User: The target is the bacterial bleomycin resistance protein.

Target sequence: MEALEPSLVPELLVADLDRSVEFWCNLCGFDVAYSRPEERFAYITLGSAHLMLEQAGVGRNWITGPLERPLGRGVNLQITVSDSEALAQALGRAGVELFMRPETKWYGVGDEEAGVHQFLVQDPDGYLVRFQSSLGRRPTALGTTL

Starting antibody Fv, numbered sequentially along each chain: VH: QVQLQESGPGLVKPSETLSLTCTVSGFLVSKIALHWVRQAPGKGLEWLGVIDPFENTDYNTPFTSRLTISVDTSKNQFSLKLSSVTAADTAVYYCARANYLAFDHWGQGTLVTVSS VL: EIVLTQSPDFQSVTPKEKVTITCRASQSVRTYLHWYQQKPDQSPKLLIKHASTLQSGIPSRFSGSGSGTDFTLTINSLEAEDAATYYCQQSYSYPYTFGQGTKLEIK

Computed backbone of the complex, before any changes:
Amino acid sequence: MEALEPSLVPELLVADLDRSVEFWCNLCGFDVAYSRPEERFAYITLGSAHLMLEQAGVGRNWITGPLERPLGRGVNLQITVSDSEALAQALGRAGVELFMRPETKWYGVGDEEAGVHQFLVQDPDGYLVRFQSSLGRRPTALGTTL
Amino acid sequence: QVQLQESGPGLVKPSETLSLTCTVSGFLVSKIALHWVRQAPGKGLEWLGVIDPFENTDYNTPFTSRLTISVDTSKNQFSLKLSSVTAADTAVYYCARANYLAFDHWGQGTLVTVSS
Amino acid sequence: EIVLTQSPDFQSVTPKEKVTITCRASQSVRTYLHWYQQKPDQSPKLLIKHASTLQSGIPSRFSGSGSGTDFTLTINSLEAEDAATYYCQQSYSYPYTFGQGTKLEIK
Repeated sequence: MEALEPSLVPELLVADLDRSVEFWCNLCGFDVAYSRPEERFAYITLGSAHLMLEQAGVGRNWITGPLERPLGRGVNLQITVSDSEALAQALGRAGVELFMRPETKWYGVGDEEAGVHQFLVQDPDGYLVRFQSSLGRRPTALGTTL
Repeated sequence: QVQLQESGPGLVKPSETLSLTCTVSGFLVSKIALHWVRQAPGKGLEWLGVIDPFENTDYNTPFTSRLTISVDTSKNQFSLKLSSVTAADTAVYYCARANYLAFDHWGQGTLVTVSS
Repeated sequence: EIVLTQSPDFQSVTPKEKVTITCRASQSVRTYLHWYQQKPDQSPKLLIKHASTLQSGIPSRFSGSGSGTDFTLTINSLEAEDAATYYCQQSYSYPYTFGQGTKLEIK
């Protein structure tokens, strides 16, 4: 079975590709689908989430202004995973500081609530990532309008 | 800079409880995973267990009934308690911080001798 | 439990020689394998993380390779200060385990 290629693939300009692969692949569970080592480039995947990692200063870099850490200011990448609580715990045990500790949020959807478990973490260059997983739905605790 | 320092009694009597603390500077204990590792004289390294930033613990199998690892955020310290000690528990005890799963910071180690 | 077996247990070496130490895991640990150096009366010091990544501040004469079950630490031109005991350690699954150690001495 061939996976469909997504229409949107972010490319992250990184200071050190090895550090980024350690974070995204070794810690977060992405796989390297292919790489071009001489260009310091890796294409990584986790399910339908696809990212490109490119090291600054090696190949062709499209830089729109001075690069100051944290990179990617104003952008966050939401990535759905099967168990965000387990991932948050694994990252904590690996010594990664989280940007926001795990939380459960219940959002109104009609007469139900949709639950997610989510946390925020920055990669080595400061790119903000929101990992989340679904907790399913529950009835809204409406009780007072008769 | 993260620094770790173990402290506690150097001598513990058999059947008593060994108690150690790991004092952390340069980082909040609520944000690190702290591991305990020991080394008997002339022997190799033995992993004892971990406490993570969510205060969940895992212990090496031989120690599950005797070992307690805990954290005190107000003192920025971790603790290890090992009950019912014997001479086999004589070792240098280290606390170590994991960074991307590798132990990049170690305390200086503290020798604990179990002897009557 | 994942057993890590190092080879050799002991090696007496001449300065400037290439030294190779191996670590074999009883089951795959992928790349979750790290190398430490320990000198007498000192804490372990991280050399190589994730099989092949050199830790900041470690001399480039140290390198690591391998994945799965077979791993190698190489010192390309041994210096006298490299006399120490070397340990591999896996972080693939709990309980974390160390190899039994390899002691290097200078001839």

Reply: All structures and binding outcomes here are computed, not measured.

User: What does heavy-chain P53L do?

Reply: P53 rests on target G92 and makes a backbone hydrogen bond to R101. Predicted affinity decreases with leucine, so the starting design remains the incumbent. The candidate cannot be placed reliably on the target, leaving the cause unclear.

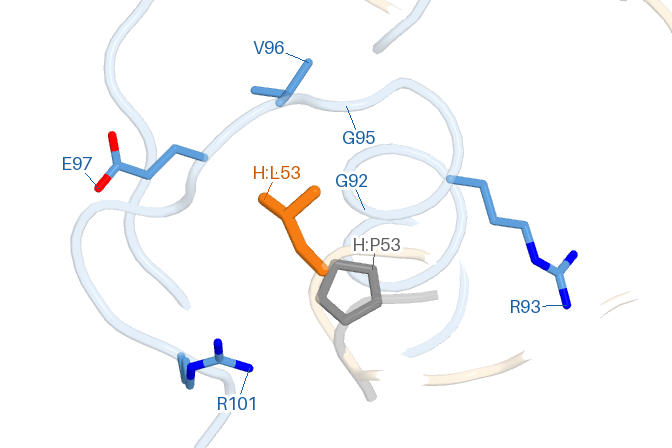
Heavy-chain P53L near target G92 and R101, with the old side chain gray, the new orange and target residues blue. In every panel, a dashed line is a polar contact in that particular model; some don't hold up in repeat predictions, and the text doesn't count them.

User: And heavy-chain N99H?

Reply: N99 only grazes target A94 and G95. The candidate outperforms in silico and becomes the incumbent. Histidine touches the same pair just as lightly, so contacts do not explain the gain.

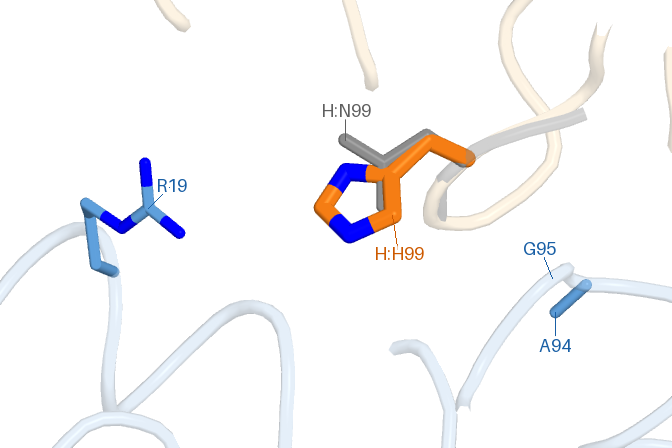
Heavy-chain N99H beside target A94 and G95.

User: What about heavy-chain A98L?

Reply: A98 scarcely reaches target R93, A94 and G95. Predicted binding is stronger, and the mutation is kept. Leucine settles against A94, probably filling space that alanine leaves empty. Heavy-chain S30 and K31 gain backbone hydrogen bonds, although some contacts go, including K31's salt bridge to target E97.

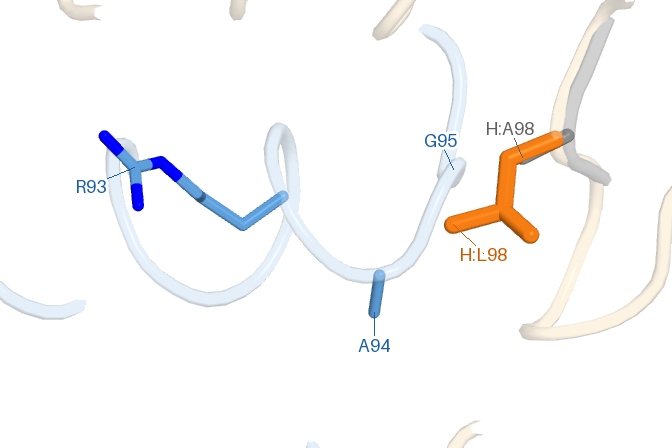
Heavy-chain A98L near target A94, with the old binder laid onto the new pose.

User: How does heavy-chain F54R fare?

Reply: F54, in CDR-H2, lies against target A88, Q89, L98 and P102. Predicted affinity decreases sharply, so the incumbent stays. Arginine forms a salt bridge with target E85 but abandons that patch, suggesting that a charge pair cannot replace the ring's largely nonpolar packing.

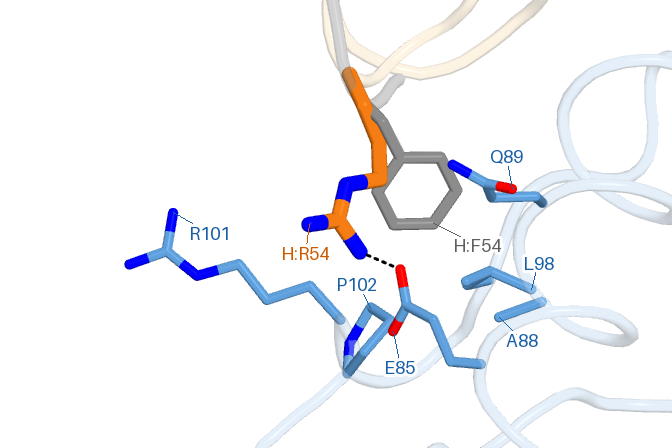
Heavy-chain F54R among target E85, A88, L98 and P102.

User: And heavy-chain I32Q, F54L and L98E together?

Reply: I32 contacts target G95 and E97, F54 covers the same patch, and heavy-chain L98 meets target A94. By the model, this candidate is far less likely to bind, and it is dropped. No dependable pose emerges. Losing the ring or burying a charge could hurt, but neither is isolated.

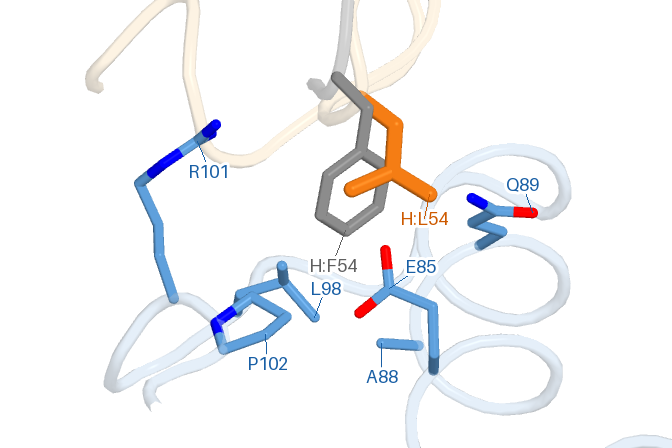
Heavy-chain F54L near target L98 and P102, with the variant laid onto the earlier pose.

User: What happens with heavy-chain S30E?

Reply: S30 hydrogen-bonds through its backbone to target R101. Predicted binding is about the same, so serine stays. Glutamate adds packing against R101 and keeps the bond, which presumably needs no particular side chain.

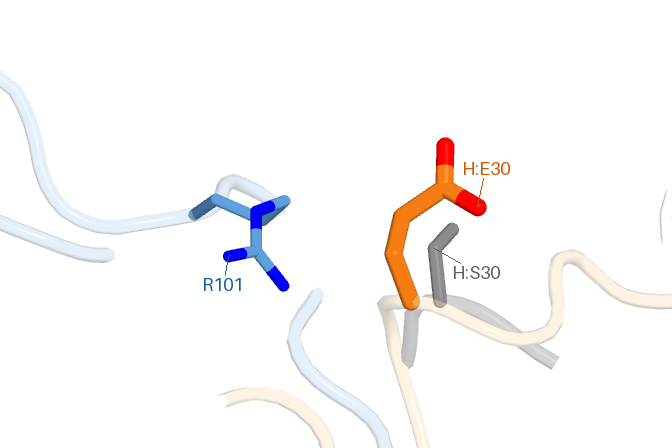
Heavy-chain S30E beside target R101.

User: What does heavy-chain P53L do on the current incumbent?

Reply: P53 still contacts target G92 and R101. This time predicted affinity increases, and leucine is carried forward. It reaches target L98 while retaining the R101 bond, and heavy-chain D52 gains a hydrogen bond to target Q89. The background now includes heavy-chain H99 and L98, which may seat the antibody so that leucine fits.

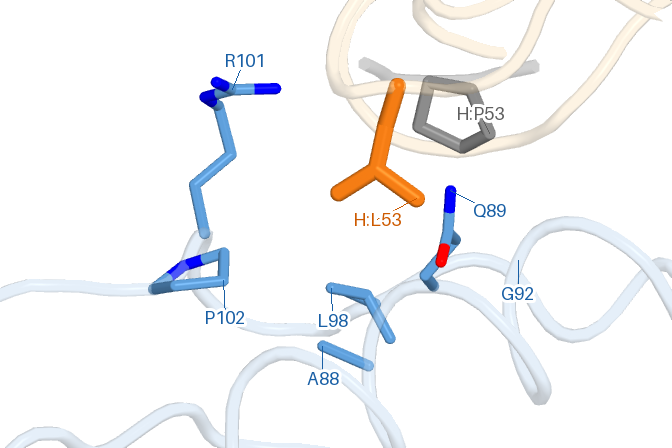
Heavy-chain P53L near target G92, L98 and R101.

User: How about heavy-chain F27N and I32Q with light-chain Y32F?

Reply: F27 brushes target E97, I32 lies along G95, V96 and E97, and Y32 skims E22 and N26. The candidate is superior by the score and takes over as incumbent. N27 hydrogen-bonds to E97, Q32 has no lasting contact, and F32 leans on N26. Heavy-chain K31 trades its backbone bonds for the E97 salt bridge. Polar partners plausibly suit that acid, but no single mutation can be credited.

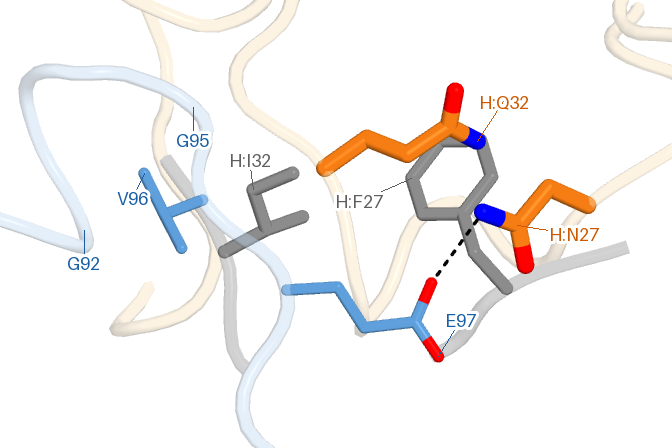
Heavy-chain I32Q and F27N near target G95, V96 and E97.

User: And heavy-chain N27F and L53Q with light-chain F32Y?

Reply: N27 bonds to target E97, L53 contacts G92 and R101, and F32 meets N26. Predicted binding is weaker, so all three stay as they are. Q53 and Y32 hydrogen-bond to the target backbone at V96 and N26, while F27 loses E97 and Q53 loses R101. The losses may outweigh the new bonds.

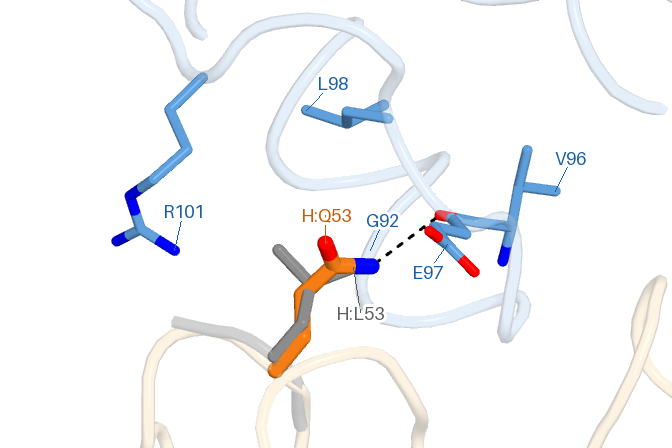
Heavy-chain L53Q near target G92, V96 and R101.

User: What does light-chain T53R change?

Reply: T53 touches and hydrogen-bonds to target E22. The candidate is roughly level by the score and is not adopted. Arginine forms salt bridges with target D16 and E22, but approaches positively charged R19, and light-chain K49 loses its own E22 bridge. These effects probably cancel.

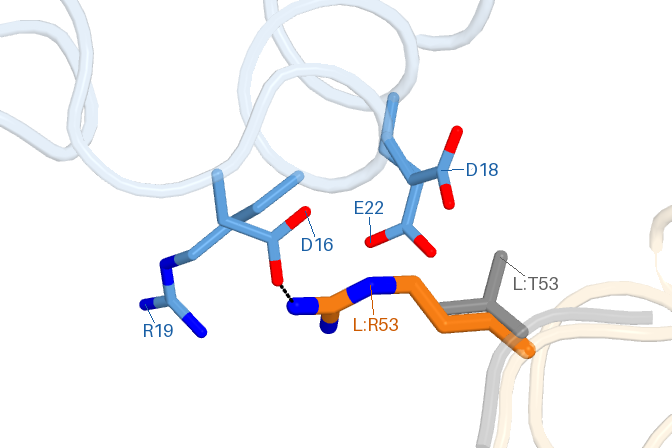
Light-chain T53R among target D16, R19 and E22.

User: What about heavy-chain Y100N with light-chain T53Y and L54E?

Reply: Y100, in CDR-H3, nestles among target F23, L27, V96 and P124. T53 holds target E22, and L54 has no stable contact. The combination underperforms in silico and is set aside. N100 keeps a backbone bond to target A94 but packs only against L27. Y53 meets target D18 and E22 without the hydrogen bond, and E54 grazes R19. Lost aromatic packing is a plausible cause, though not isolated.

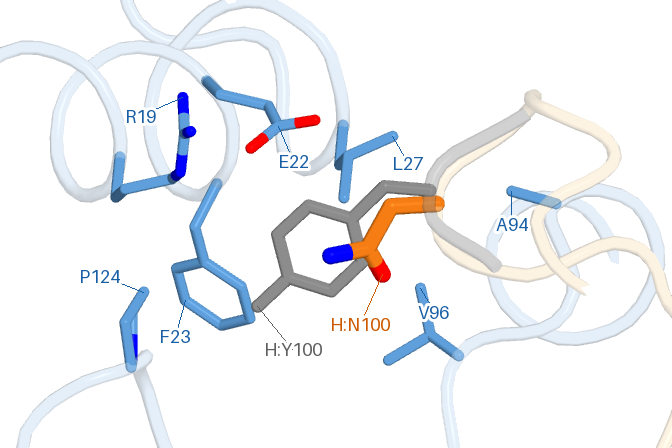
Heavy-chain Y100N among target F23, L27, V96 and P124.

User: And light-chain L54E alone?

Reply: L54 does not engage the target. Predicted affinity is essentially unchanged, and leucine stays. Glutamate finds no partner either, which points to the other two mutations for the previous decline.

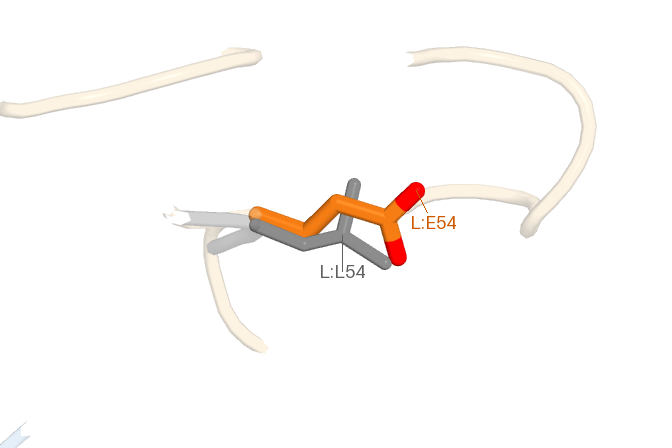
Light-chain L54E, with no target residue close enough to draw.

User: How do heavy-chain D52Y and L101V fare with light-chain H50Y?

Reply: D52 touches target G92, L101 contacts L27 and A94, and H50 rests on E22 while bonding to N26. Predicted binding is much weaker, and the incumbent holds. Y52 adds contact with target R93, but V101 loses L27 and Y50 loses N26. Two backbone bonds to target R101 also vanish, so the damage may be spread across several loops.

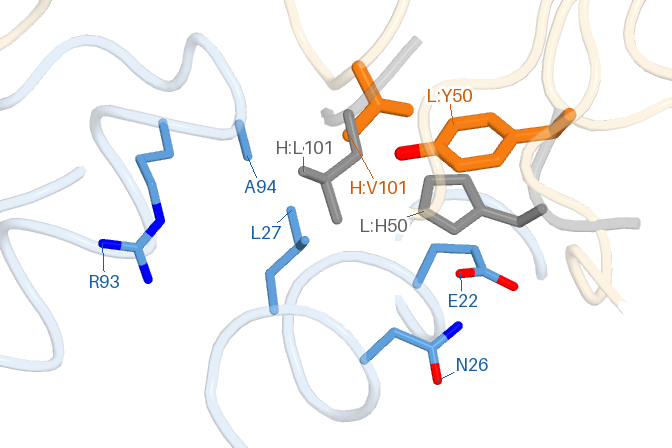
Heavy-chain L101V and light-chain H50Y near target E22, N26, L27 and A94.

User: What about heavy-chain F54Q?

Reply: F54 now spans target A88, Q89, G92, L98 and P102. The candidate is far inferior by the score and is discarded. Glutamine makes no persistent contact, and neighboring hydrogen bonds to target E97 and R101 disappear. As with arginine, a polar side chain seems unable to anchor this region.

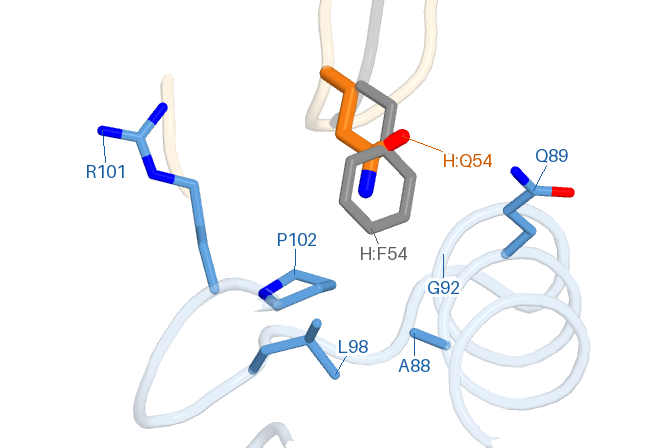
Heavy-chain F54Q among target A88, Q89, L98 and P102.

User: And heavy-chain N27F, L53P and N56G?

Reply: N27 bonds to target E97, L53 contacts G92 and R101, and N56 bonds to Q89. Predicted affinity decreases, so none is kept. Proline preserves leucine's contacts, but F27 and G56 give up the asparagines' hydrogen bonds. Those losses may contribute, though the individual effects cannot be separated.

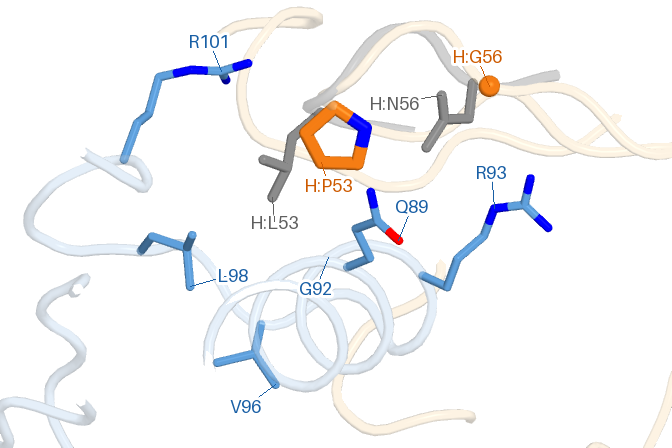
Heavy-chain L53P and N56G near target Q89, G92 and R101.

User: What does heavy-chain K31R do?

Reply: K31 lies against target E97 and forms a salt bridge with it. The candidate performs about equally in silico, so lysine stays. Arginine keeps the packing without the bridge, suggesting that the bridge is not decisive.

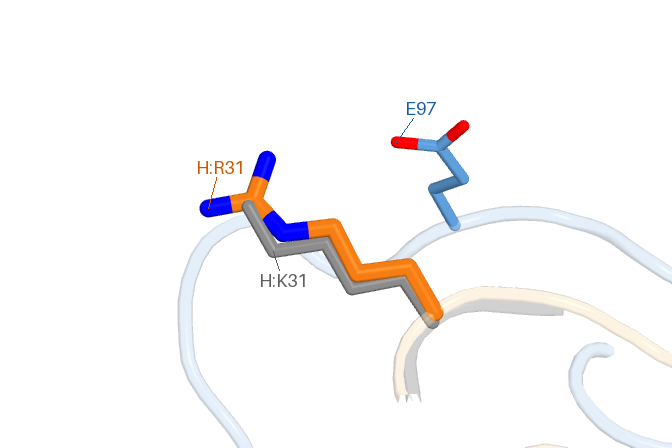
Heavy-chain K31R beside target E97.

User: Which design is best overall, and what does this target want?

Reply: The incumbent, carrying heavy-chain F27N, I32Q, P53L, A98L and N99H plus light-chain Y32F, is far superior to the start by the score and has a confidently predicted interface.

Its sequence: VH: QVQLQESGPGLVKPSETLSLTCTVSGNLVSKQALHWVRQAPGKGLEWLGVIDLFENTDYNTPFTSRLTISVDTSKNQFSLKLSSVTAADTAVYYCARLHYLAFDHWGQGTLVTVSS VL: EIVLTQSPDFQSVTPKEKVTITCRASQSVRTFLHWYQQKPDQSPKLLIKHASTLQSGIPSRFSGSGSGTDFTLTINSLEAEDAATYYCQQSYSYPYTFGQGTKLEIK

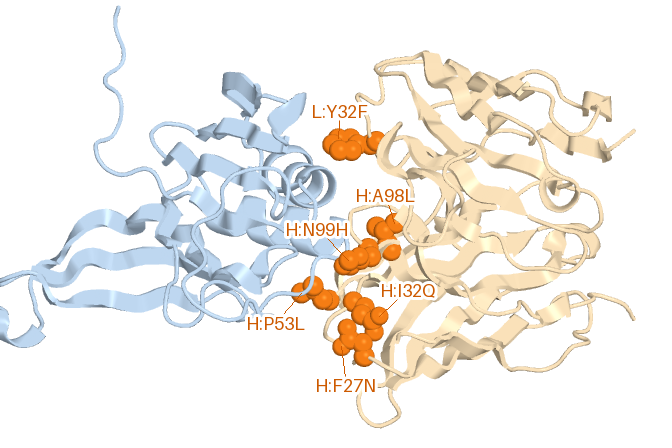
The final complex, with the target pale blue, the binder pale orange and side chains differing from the start as orange spheres.

The predictions favor aromatic side chains on two largely nonpolar patches. Heavy-chain F54, the best-supported anchor, covers target A88, Q89, G92, L98 and P102, while heavy-chain Y100 covers F23, L27, V96 and P124. Leucine suits heavy-chain position 98, against target A94, and also position 53, though only in the later background. Histidine is preferred at heavy-chain 99 for no evident structural reason.

Like Y100, several other residues draw their support only from contacts and combined mutations: heavy-chain L101 against target L27 and A94, and the hydrogen-bonding heavy-chain N27, heavy-chain N56 and light-chain H50, facing target E97, Q89 and N26 respectively.

Above all, the predictions argue against polar or charged replacements for heavy-chain F54 and, less certainly, against shrinking heavy-chain Y100 or L101. Extra charge at the rim brings no clear predicted gain.